Student: The target is a bacterial protein listed as calmodulin: MARFAFIDHMRKEFIFEITDQAKIDKARNILSGNEPHEVHVMGRIVKRPVSYNPGWSFHLDPATISFFAVAIEVCDASVSYVEDHLDEACGAFLPGCHWCPWSSKLTREVAEG

The starting antibody Fv, numbered sequentially along each chain, is: VH: QVQLQQSGPELVRPGVSVKISCKGSGYTFTQHTIHWVKQSHAKSLEWIGVFSPLIDLPNYNQKFKGRATMTVDKSSSTAYMELARLTSEDSAIYYCARTGGRPDFRKGLLYWGQGTSVTVSS VL: DIVLTQSPASLAVSLGQRATISCRASESVYDEDLNYLNWFQQKPGQPPKLLISAASYRASGVPARFIGSGSGTDFSLNIHPVEEDDTAMYFCQQSKFLPYTFGGGTKLEIK

Computed backbone of the complex, before any changes:
């Protein structure tokens, strides 16, 4: 597994974990510029905090991380919007717990430590 | 070239369902959402919903939820919209549409199908 | 749902003059340096044609005489000079919030 950070358009940092090696490799290719198209982060949220993602009341399920190129209207929301509407999430808001923040930009790989 | 080709006109009786198809070509079908729009007369455009083939996930306008069902067949690059329990108010032209190219940060509906006329008559 | 109010409902303009169509949103459609307000032209028997995205960005192949402007809640489409081919219905549409919503349309005629 490996951990990465993204920021959204509100400049809010969010840290997530990836367990799938192919997705870890893709995240590294995005950071190095070798993948210039499918660069935005998506996955399913879990409505519990996790120690590696401080400041937020939810995290991304590490087994569900993927990357995408084109805005997906049904699951697009900022980090702060999800936090402020977390009780509504995984229902009418973010159906299926799918979250696809189109403004997400990977910034760094996070050391385990 | 991106093209959206819709199924032909439908003449149906009240109370039945209609299923409209929209075949996408000239692009990677699973990487773009498909929107559905109803036009009942010259000044009335209504958004029905959007479907993401990538995550197999719809979002419906509440006005149509429970009557409209959006699906896709990825192997044929075809989207479907089925509308149930039709009334005369459902007589309209139905369009499928897709946003522009990459990156799609502007979210304009650039590509449109030719429209499918549905007439509900008693 | 975001309500888009277009005015006027119809407009007759002399060839070569300026047509101005306004669209007001019930709440801001601005986010991340973009205004998610689009303009469409529609001629009889045809699907809507995207003219302007993000308030002011002309779609490929759209003539420079179509100018979109505005921000937040107040937007306009200006057509100058008006040509015969501009006889059509015009719609604004917002793409910030689901459900997407359309204005009530403006019929432009050349008198």
């Amino acid at each position: 597994m490996a951990r990465f950070a993204f920021i959204d358009h509100m400049r809010k940092e969010f840290i997530f974990e990836i367990t799938d090696q192919a997705k870890i490799d893709k995240a590294r290719n995005i950071l190095s510029g070798n993948e210039p198209h499918e660069v935005h982060v998506m996955g399913r949220i879990v409505k519990r905090p996790v120690s590696y993602n401080p400041g937020w009341s939810f995290h991304l399920d590490p087994a569900t991380i993927s990357f995408f190129a084109v805005a997906i209207e049904v699951c697009d929301a900022s980090v702060s919007y999800v936090e402020d509407h977390l009780d509504e999430a995984c229902g009418a808001f973010l159906p299926g717990c799918h979250w696809c923040p189109w403004s997400s930009k990977l910034t760094r790989e996070v050391a385990e430590g | 070239q991106v093209q959206l080709q819709q199924s032909g006109p439908e003449l149906v009786r009240p109370g039945v369902s209609v299923k409209i198809s929209c075949k996408g070509s000239g692009y990677t079908f699973t990487q773009h959402t498909i929107h559905w729009v109803k036009q009942s007369h010259a000044k009335s455009l209504e958004w029905i919903g959007v479907f993401s083939p990538l995550i197999d996930l719809p979002n419906y306008n509440q006005k149509f939820k429970g009557r409209a069902t959006m699906t896709v067949d990825k192997s044929s690059s075809t989207a479907y919209m089925e509308l149930a329990r039709l009334t005369s108010e459902d007589s309209a032209i139905y369009y499928c549409a897709r946003t522009g190219g990459r990156p799609d940060f502007r979210k304009g509906l650039l590509y449109w199908g030719q429209g499918t006329s549905v007439t509900v008559s008693s | 749902d975001i309500v888009l109010t277009q005015s006027p409902a119809s407009l007759a303009v002399s060839l070569g003059q300026r047509a101005t169509i306004s669209c007001r949103a019930s709440e801001s459609v601005y986010d991340e340096d973009l205004n998610y307000l689009n303009w469409f032209q529609q001629k009889p028997g045809q699907p809507p044609k995207l003219l302007i995205s993000a308030a002011s960005y002309r779609a490929s192949g759209v003539p420079a005489r179509f100018i979109g402007s505005g921000s937040g809640t107040d937007f306009s489409l200006n057509i100058h000079p008006v040509e015969e081919d501009d006889t059509a219905m015009y719609f604004c549409q917002q793409s910030k919030f689901l459900p997407y919503t359309f204005g009530g349309g403006t019929k432009l005629e050349i008198k």

Tutor: Every structure and every effect on binding here comes from a model's predictions, with nothing measured.

Student: The first step swaps heavy-chain Arg102Ser and Phe105Glu. The arginine rests against target His37 and Ala69, the phenylalanine against target Trp102. What happens?

Tutor: Predicted affinity rises, making this the baseline. Ser102 only grazes target Trp102, and Glu105 finds no steady partner. The contacts don't explain the gain, though those bulky side chains appear dispensable.

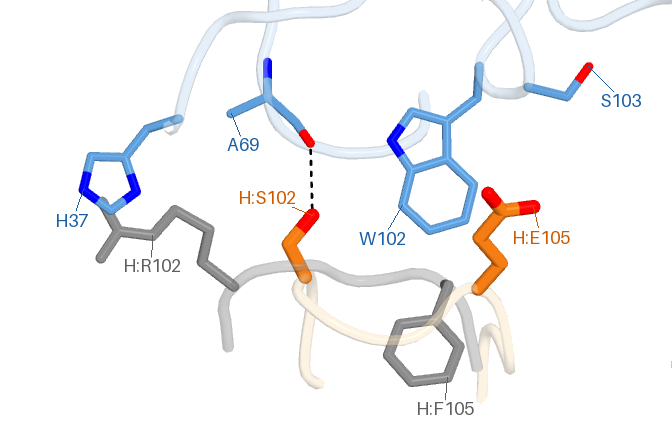
Heavy-chain Arg102Ser and Phe105Glu near target His37, Ala69 and Trp102, with old side chains gray, new ones orange and target residues blue. The close-ups each come from a single predicted structure, whose polar contacts are dashed; a bond that most other predictions lack is treated as absent in the text.

Student: What about light-chain Glu32Arg, where the glutamate lies against target His9?

Tutor: Predicted binding is essentially unchanged, so the baseline stays. Arginine leans on the same histidine, a contact apparently indifferent to charge.

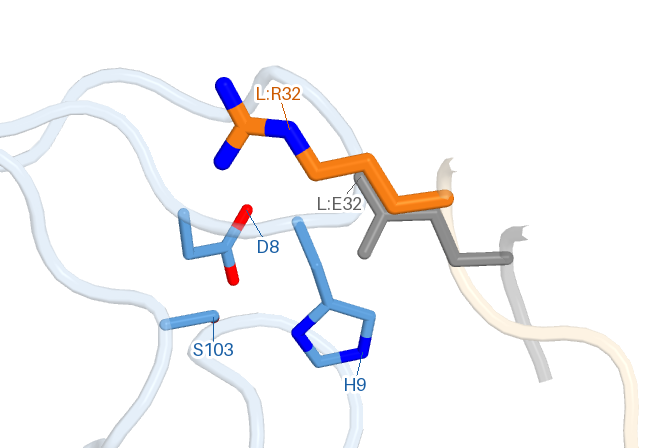
Light-chain Glu32Arg beside target Asp8, His9 and Ser103.

Student: Now light-chain Glu32Arg comes with heavy-chain Thr33Glu and Leu54Thr. Thr33 touches target Ile72 and hydrogen-bonds to Glu73; Leu54 brushes target Met42, Phe68 and Ile72.

Tutor: This scores above the baseline, and all three carry forward. Heavy-chain Glu33 hydrogen-bonds to the backbone of target Glu73 and Val74, while Thr54 settles against target Ile72. Light-chain Arg32 adds a salt bridge to target Asp76. Heavy-chain Lys107 shifts from that aspartate to target Glu73, which heavy-chain His35 releases. A carboxylate suits exposed backbone NH groups, a plausible source of gain, though no swap can take sole credit.

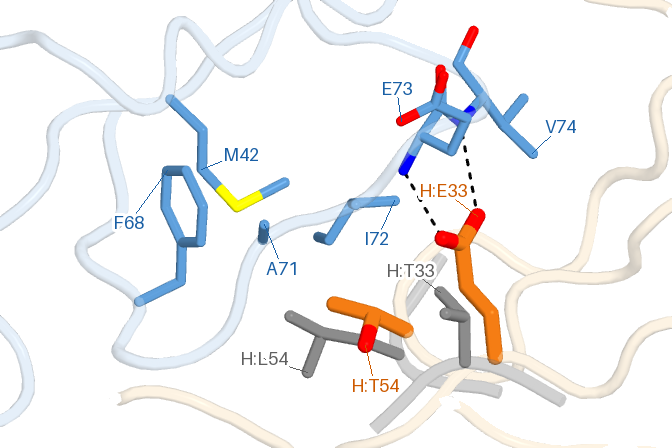
Heavy-chain Thr33Glu and Leu54Thr around target Met42, Ile72, Glu73 and Val74.

Student: Suppose we make heavy-chain Glu33Lys, Thr54Trp and Gly101Asp, plus light-chain Arg32Thr. Glu33, Thr54 and Arg32 hold those new contacts, and Gly101 skims target Val70.

Tutor: Predicted affinity falls sharply, and no reliable pose emerges. Lysine cannot accept backbone hydrogen bonds, and tryptophan may crowd the site, but the causes cannot be separated.

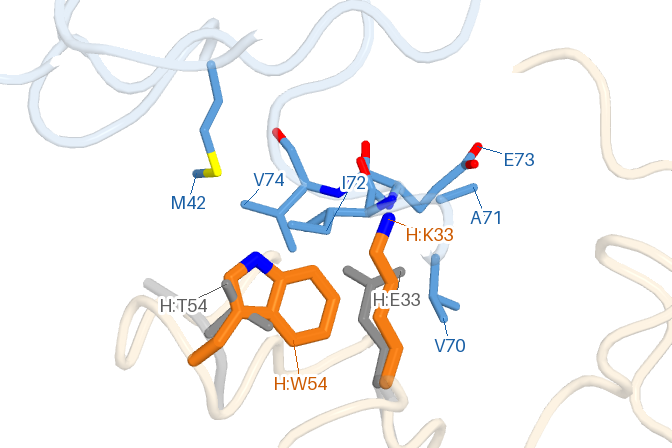
Heavy-chain Glu33Lys and Thr54Trp, overlaid on the earlier pose near target Met42, Ile72 and Glu73.

Student: And heavy-chain Glu33Asp, Ser102Pro, Glu105Asp and Arg106Glu? Glu33 grips the target backbone. In this baseline, Ser102 hydrogen-bonds to target Ala69's backbone and touches Val70, Glu105 meets target Trp102, and Arg106 has no steady contact.

Tutor: By the model, it is far less likely to bind. Asp33 keeps the backbone bond to target Glu73, loses the one to Val74, and sits near Glu73's negative charge. Pro102 touches target Val70 and Trp102 but loses serine's bond; Asp105 and Glu106 engage nothing steadily. Aspartate may be too short at 33, among other possible causes.

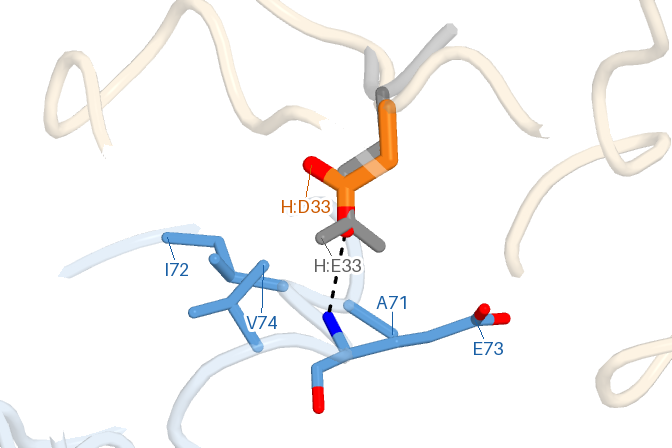
Heavy-chain Glu33Asp beside target Ile72, Glu73 and Val74.

Student: Next come heavy-chain Thr54Met and Asn59Asp with light-chain Arg32Tyr and Tyr100Pro. On the target, Thr54 touches Ile72, Asn59 grazes Val74 and Ala92, Arg32 meets His9 and Asp76, and Tyr100 lies against Glu73.

Tutor: That scores far below the baseline, with no dependable placement. Removing a positive charge and adding a negative one may suit this acidic patch poorly, and proline could distort its loop.

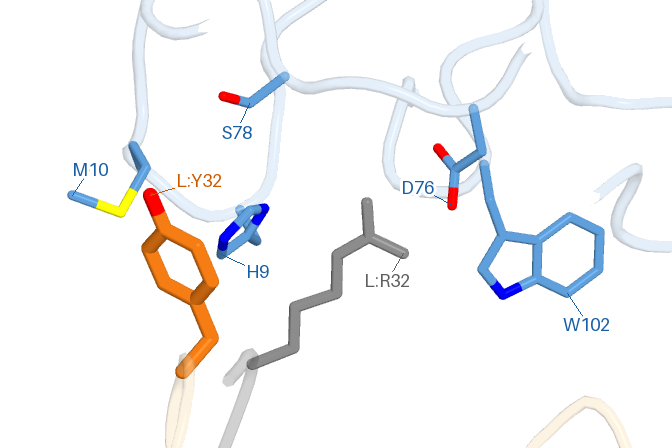
Light-chain Arg32Tyr, superimposed on the earlier pose near target His9, Asp76 and Trp102.

Student: What does heavy-chain Glu33Ile do alone? The glutamate lies along target Ile72 and Glu73 and bonds to the backbone of Glu73 and Val74.

Tutor: Predicted binding is greatly reduced, and the model cannot settle on a pose. This isolates position 33. Isoleucine's side chain cannot hydrogen-bond, as both glutamate and the original threonine do, so packing alone seems insufficient.

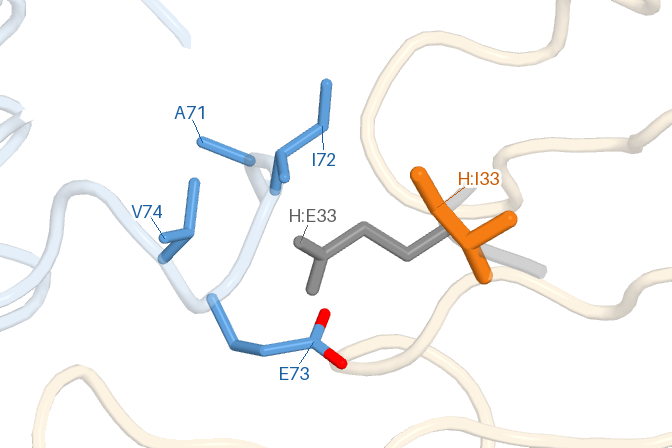
Heavy-chain Glu33Ile with target Ala71, Ile72, Glu73 and Val74.

Student: Consider heavy-chain Glu33Asp, Thr54Val and Ser102Pro with light-chain Arg32Lys. The old residues contact the target at the Glu73–Val74 backbone, Ile72, Ala69 and Val70, and His9 and Asp76, respectively.

Tutor: Predicted affinity falls steeply. Val54, Pro102 and Lys32 still touch target Ile72, Val70 and His9, but the Ala69 bond and position 32's salt bridge disappear. Asp33 again misses target Val74 and lies near Glu73's charge. Even similar side chains can apparently lose important polar contacts.

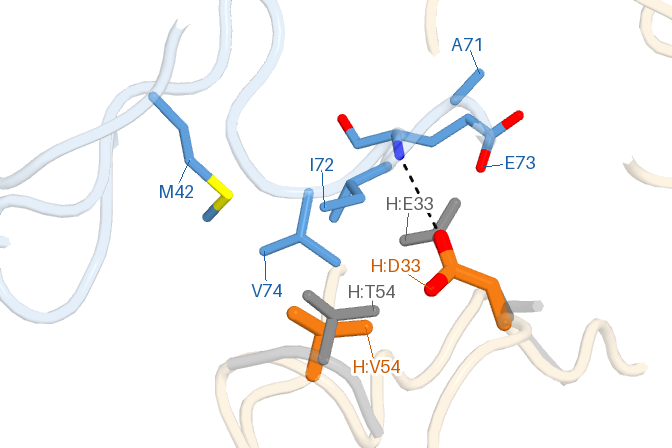
Heavy-chain Glu33Asp and Thr54Val near target Met42, Ile72, Glu73 and Val74.

Student: How about heavy-chain Thr54Gly and Ser102Asp with light-chain Leu98Tyr? Thr54 touches target Ile72, Ser102 meets target Ala69 and Val70, and Leu98 rests on target Glu73.

Tutor: It scores far below the baseline and lacks a trustworthy pose. Glycine gives up packing and tyrosine may crowd target Glu73, but neither is tested alone.

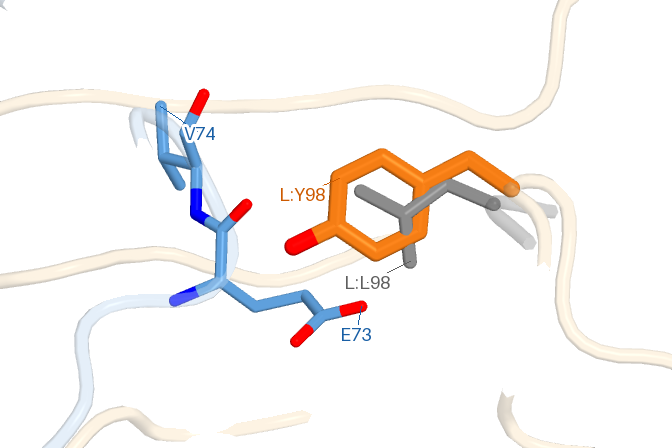
Light-chain Leu98Tyr, placed on the earlier pose beside target Glu73 and Val74.

Student: Take heavy-chain Glu33Tyr and Ile55Ala with light-chain Arg32Lys. Glu33 holds the target backbone, Ile55 nestles against target Val74, Cys75 and His98, and Arg32 meets target His9 and Asp76.

Tutor: The model finds binding much less likely and gives no firm pose. Tyrosine probably cannot mimic glutamate's grip, and alanine removes hydrophobic bulk; either could matter.

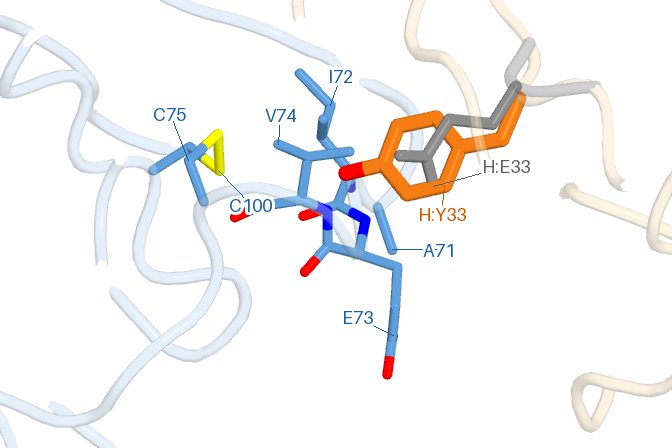
Heavy-chain Glu33Tyr, overlaid on the earlier pose near target Ile72, Glu73, Val74 and Cys75.

Student: Heavy-chain Thr28 has no steady contact with the target. What does Thr28Asp do?

Tutor: Predicted binding is improved, and the swap joins the baseline. Asp28 has no steady partner either, so the contacts offer no explanation.

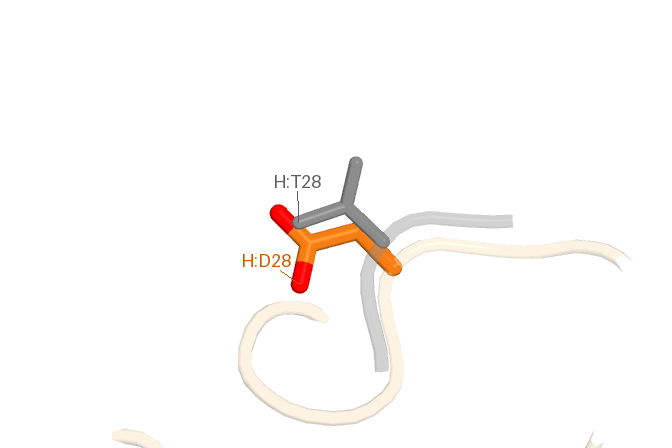
Heavy-chain Thr28Asp, with no target residue close enough to draw.

Student: Then light-chain Leu98Lys and Tyr100Arg? Both old residues touch target Glu73, and here the tyrosine also hydrogen-bonds to it.

Tutor: Predicted affinity rises, and both are kept. Lys98 hydrogen-bonds to target Glu73's backbone, and Arg100 forms a salt bridge with its side chain. Heavy-chain Asn59 gains a bond to target Ala92's backbone, while heavy-chain Lys107 lets go of Glu73 and Ser102 loses its Ala69 bond. Heavy-chain Glu33 now lies near target Glu73's carboxylate, so the added positive charges may offset that repulsion.

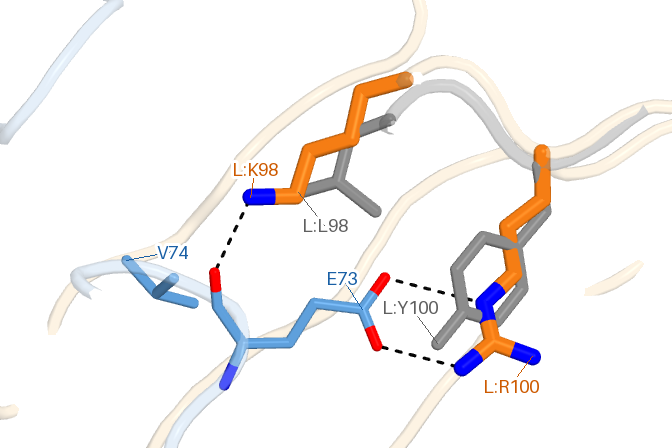
Light-chain Leu98Lys and Tyr100Arg beside target Glu73 and Val74.

Student: What if light-chain Arg100Asn replaces the arginine paired with target Glu73?

Tutor: Predicted binding is sharply reduced. The shorter, neutral asparagine hardly reaches Glu73. Since tyrosine also serves here in earlier baselines, reach probably matters alongside charge.

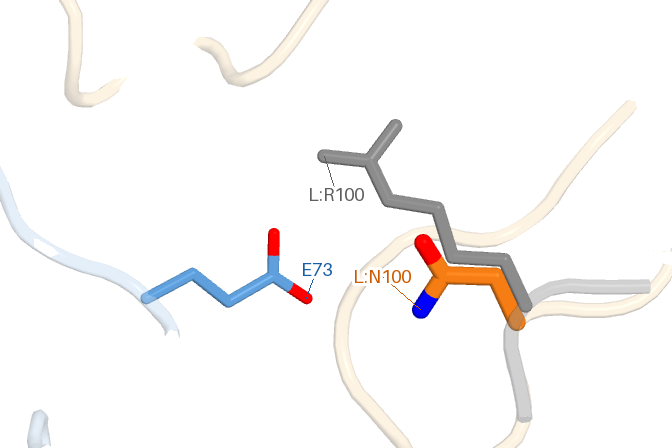
Light-chain Arg100Asn next to target Glu73.

Student: Now heavy-chain Pro103Ser and Lys107Arg, with light-chain Asp33Tyr and Ser95Gly. Pro103 grazes target Trp102, Lys107 brushes target Glu73, and the light-chain pair have no steady contacts.

Tutor: This scores above the baseline and replaces it. Heavy-chain Ser103 lies against target Trp102 and makes a backbone-to-backbone hydrogen bond with Ala71, perhaps helped by gaining the NH that proline lacks. Heavy-chain Arg107 touches target Glu73 and salt-bridges to Asp76, and heavy-chain Asp104 now meets target Val70. Light-chain Gly95 only skims Glu73, and Tyr33 has no steady partner. The contacts point to the heavy-chain swaps, without isolating them.

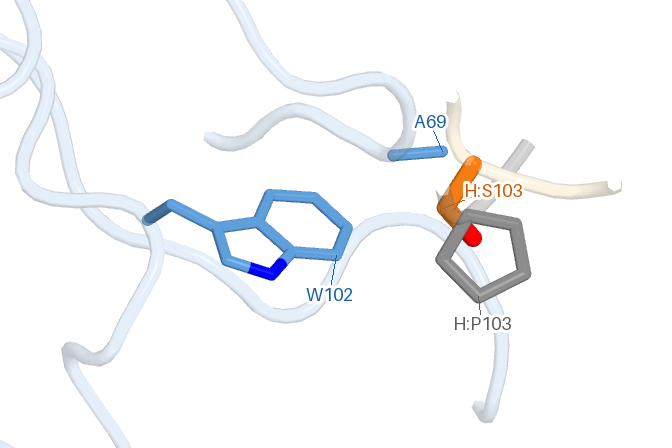
Heavy-chain Pro103Ser near target Ala69 and Trp102.

Student: Light-chain Asp31 hydrogen-bonds to target His9. How does Asp31Leu fare?

Tutor: It scores about level with the baseline, which stays. Leucine loses the contact, while heavy-chain Glu105 gains a hydrogen bond to target Trp102. The His9 bond seems dispensable, or compensated.

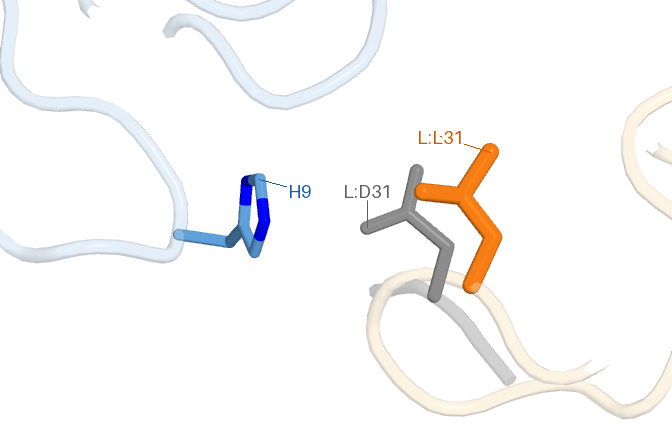
Light-chain Asp31Leu beside target His9.

Student: And heavy-chain Ser103Asp with light-chain Arg32Lys? The serine meets target Ala71 and Trp102, the arginine target His9 and Asp76.

Tutor: Predicted affinity falls, so neither is kept. Asp103 has no steady contact, and heavy-chain Asp104 leaves target Val70. Lys32 retains target His9 but misses Asp76, perhaps for lack of reach. Either swap could be responsible.

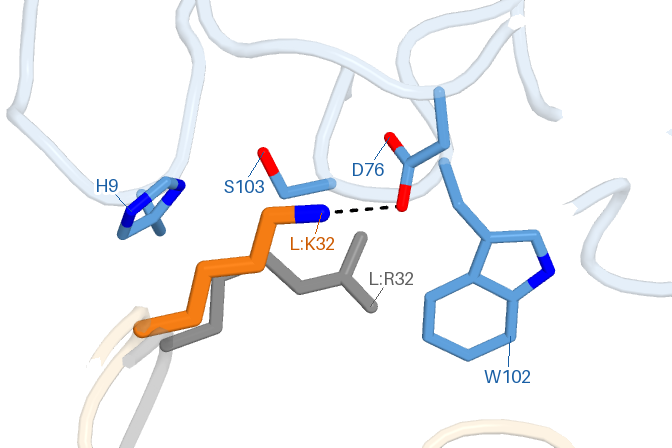
Light-chain Arg32Lys near target His9, Asp76 and Trp102.

Student: Which design comes out best overall?

Tutor: The baseline established by the step containing heavy-chain Pro103Ser. It scores far above the start, with a confidently predicted interface: VH: QVQLQQSGPELVRPGVSVKISCKGSGYDFTQHEIHWVKQSHAKSLEWIGVFSPTIDLPNYNQKFKGRATMTVDKSSSTAYMELARLTSEDSAIYYCARTGGSSDERRGLLYWGQGTSVTVSS VL: DIVLTQSPASLAVSLGQRATISCRASESVYDRYLNYLNWFQQKPGQPPKLLISAASYRASGVPARFIGSGSGTDFSLNIHPVEEDDTAMYFCQQGKFKPRTFGGGTKLEIK

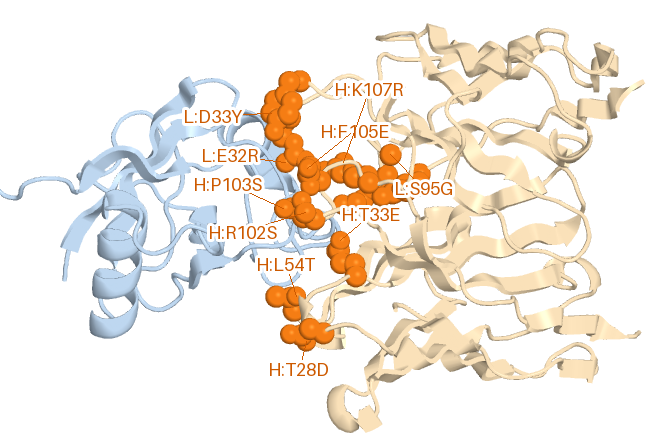
The whole final complex, target pale blue and binder pale orange, with side chains that differ from the start as orange spheres.

Student: So what does this target want from a binder?

Tutor: The predictions favor a grip on the target loop from Val70 to Asp76. Heavy-chain position 33 needs a hydrogen-bonding side chain, preferably glutamate, which reaches the backbone of target Glu73 and Val74. Long, positive side chains suit the target's acids: light-chain Lys98 and Arg100 at Glu73, and light-chain Arg32 and heavy-chain Arg107 at Asp76.

Around these, the model favors compact heavy-chain Thr54 against target Ile72, hydrophobic heavy-chain Ile55 against target Val74, Cys75 and His98, and small, neutral heavy-chain Ser103 by target Ala71 and Trp102, though none is tested alone.

The clearest things to avoid are isoleucine at heavy-chain 33 and asparagine at light-chain 100. Aspartate, lysine or tyrosine at heavy-chain 33, and lysine at light-chain 32, appear only in combinations with reduced predicted binding, so they warrant caution too.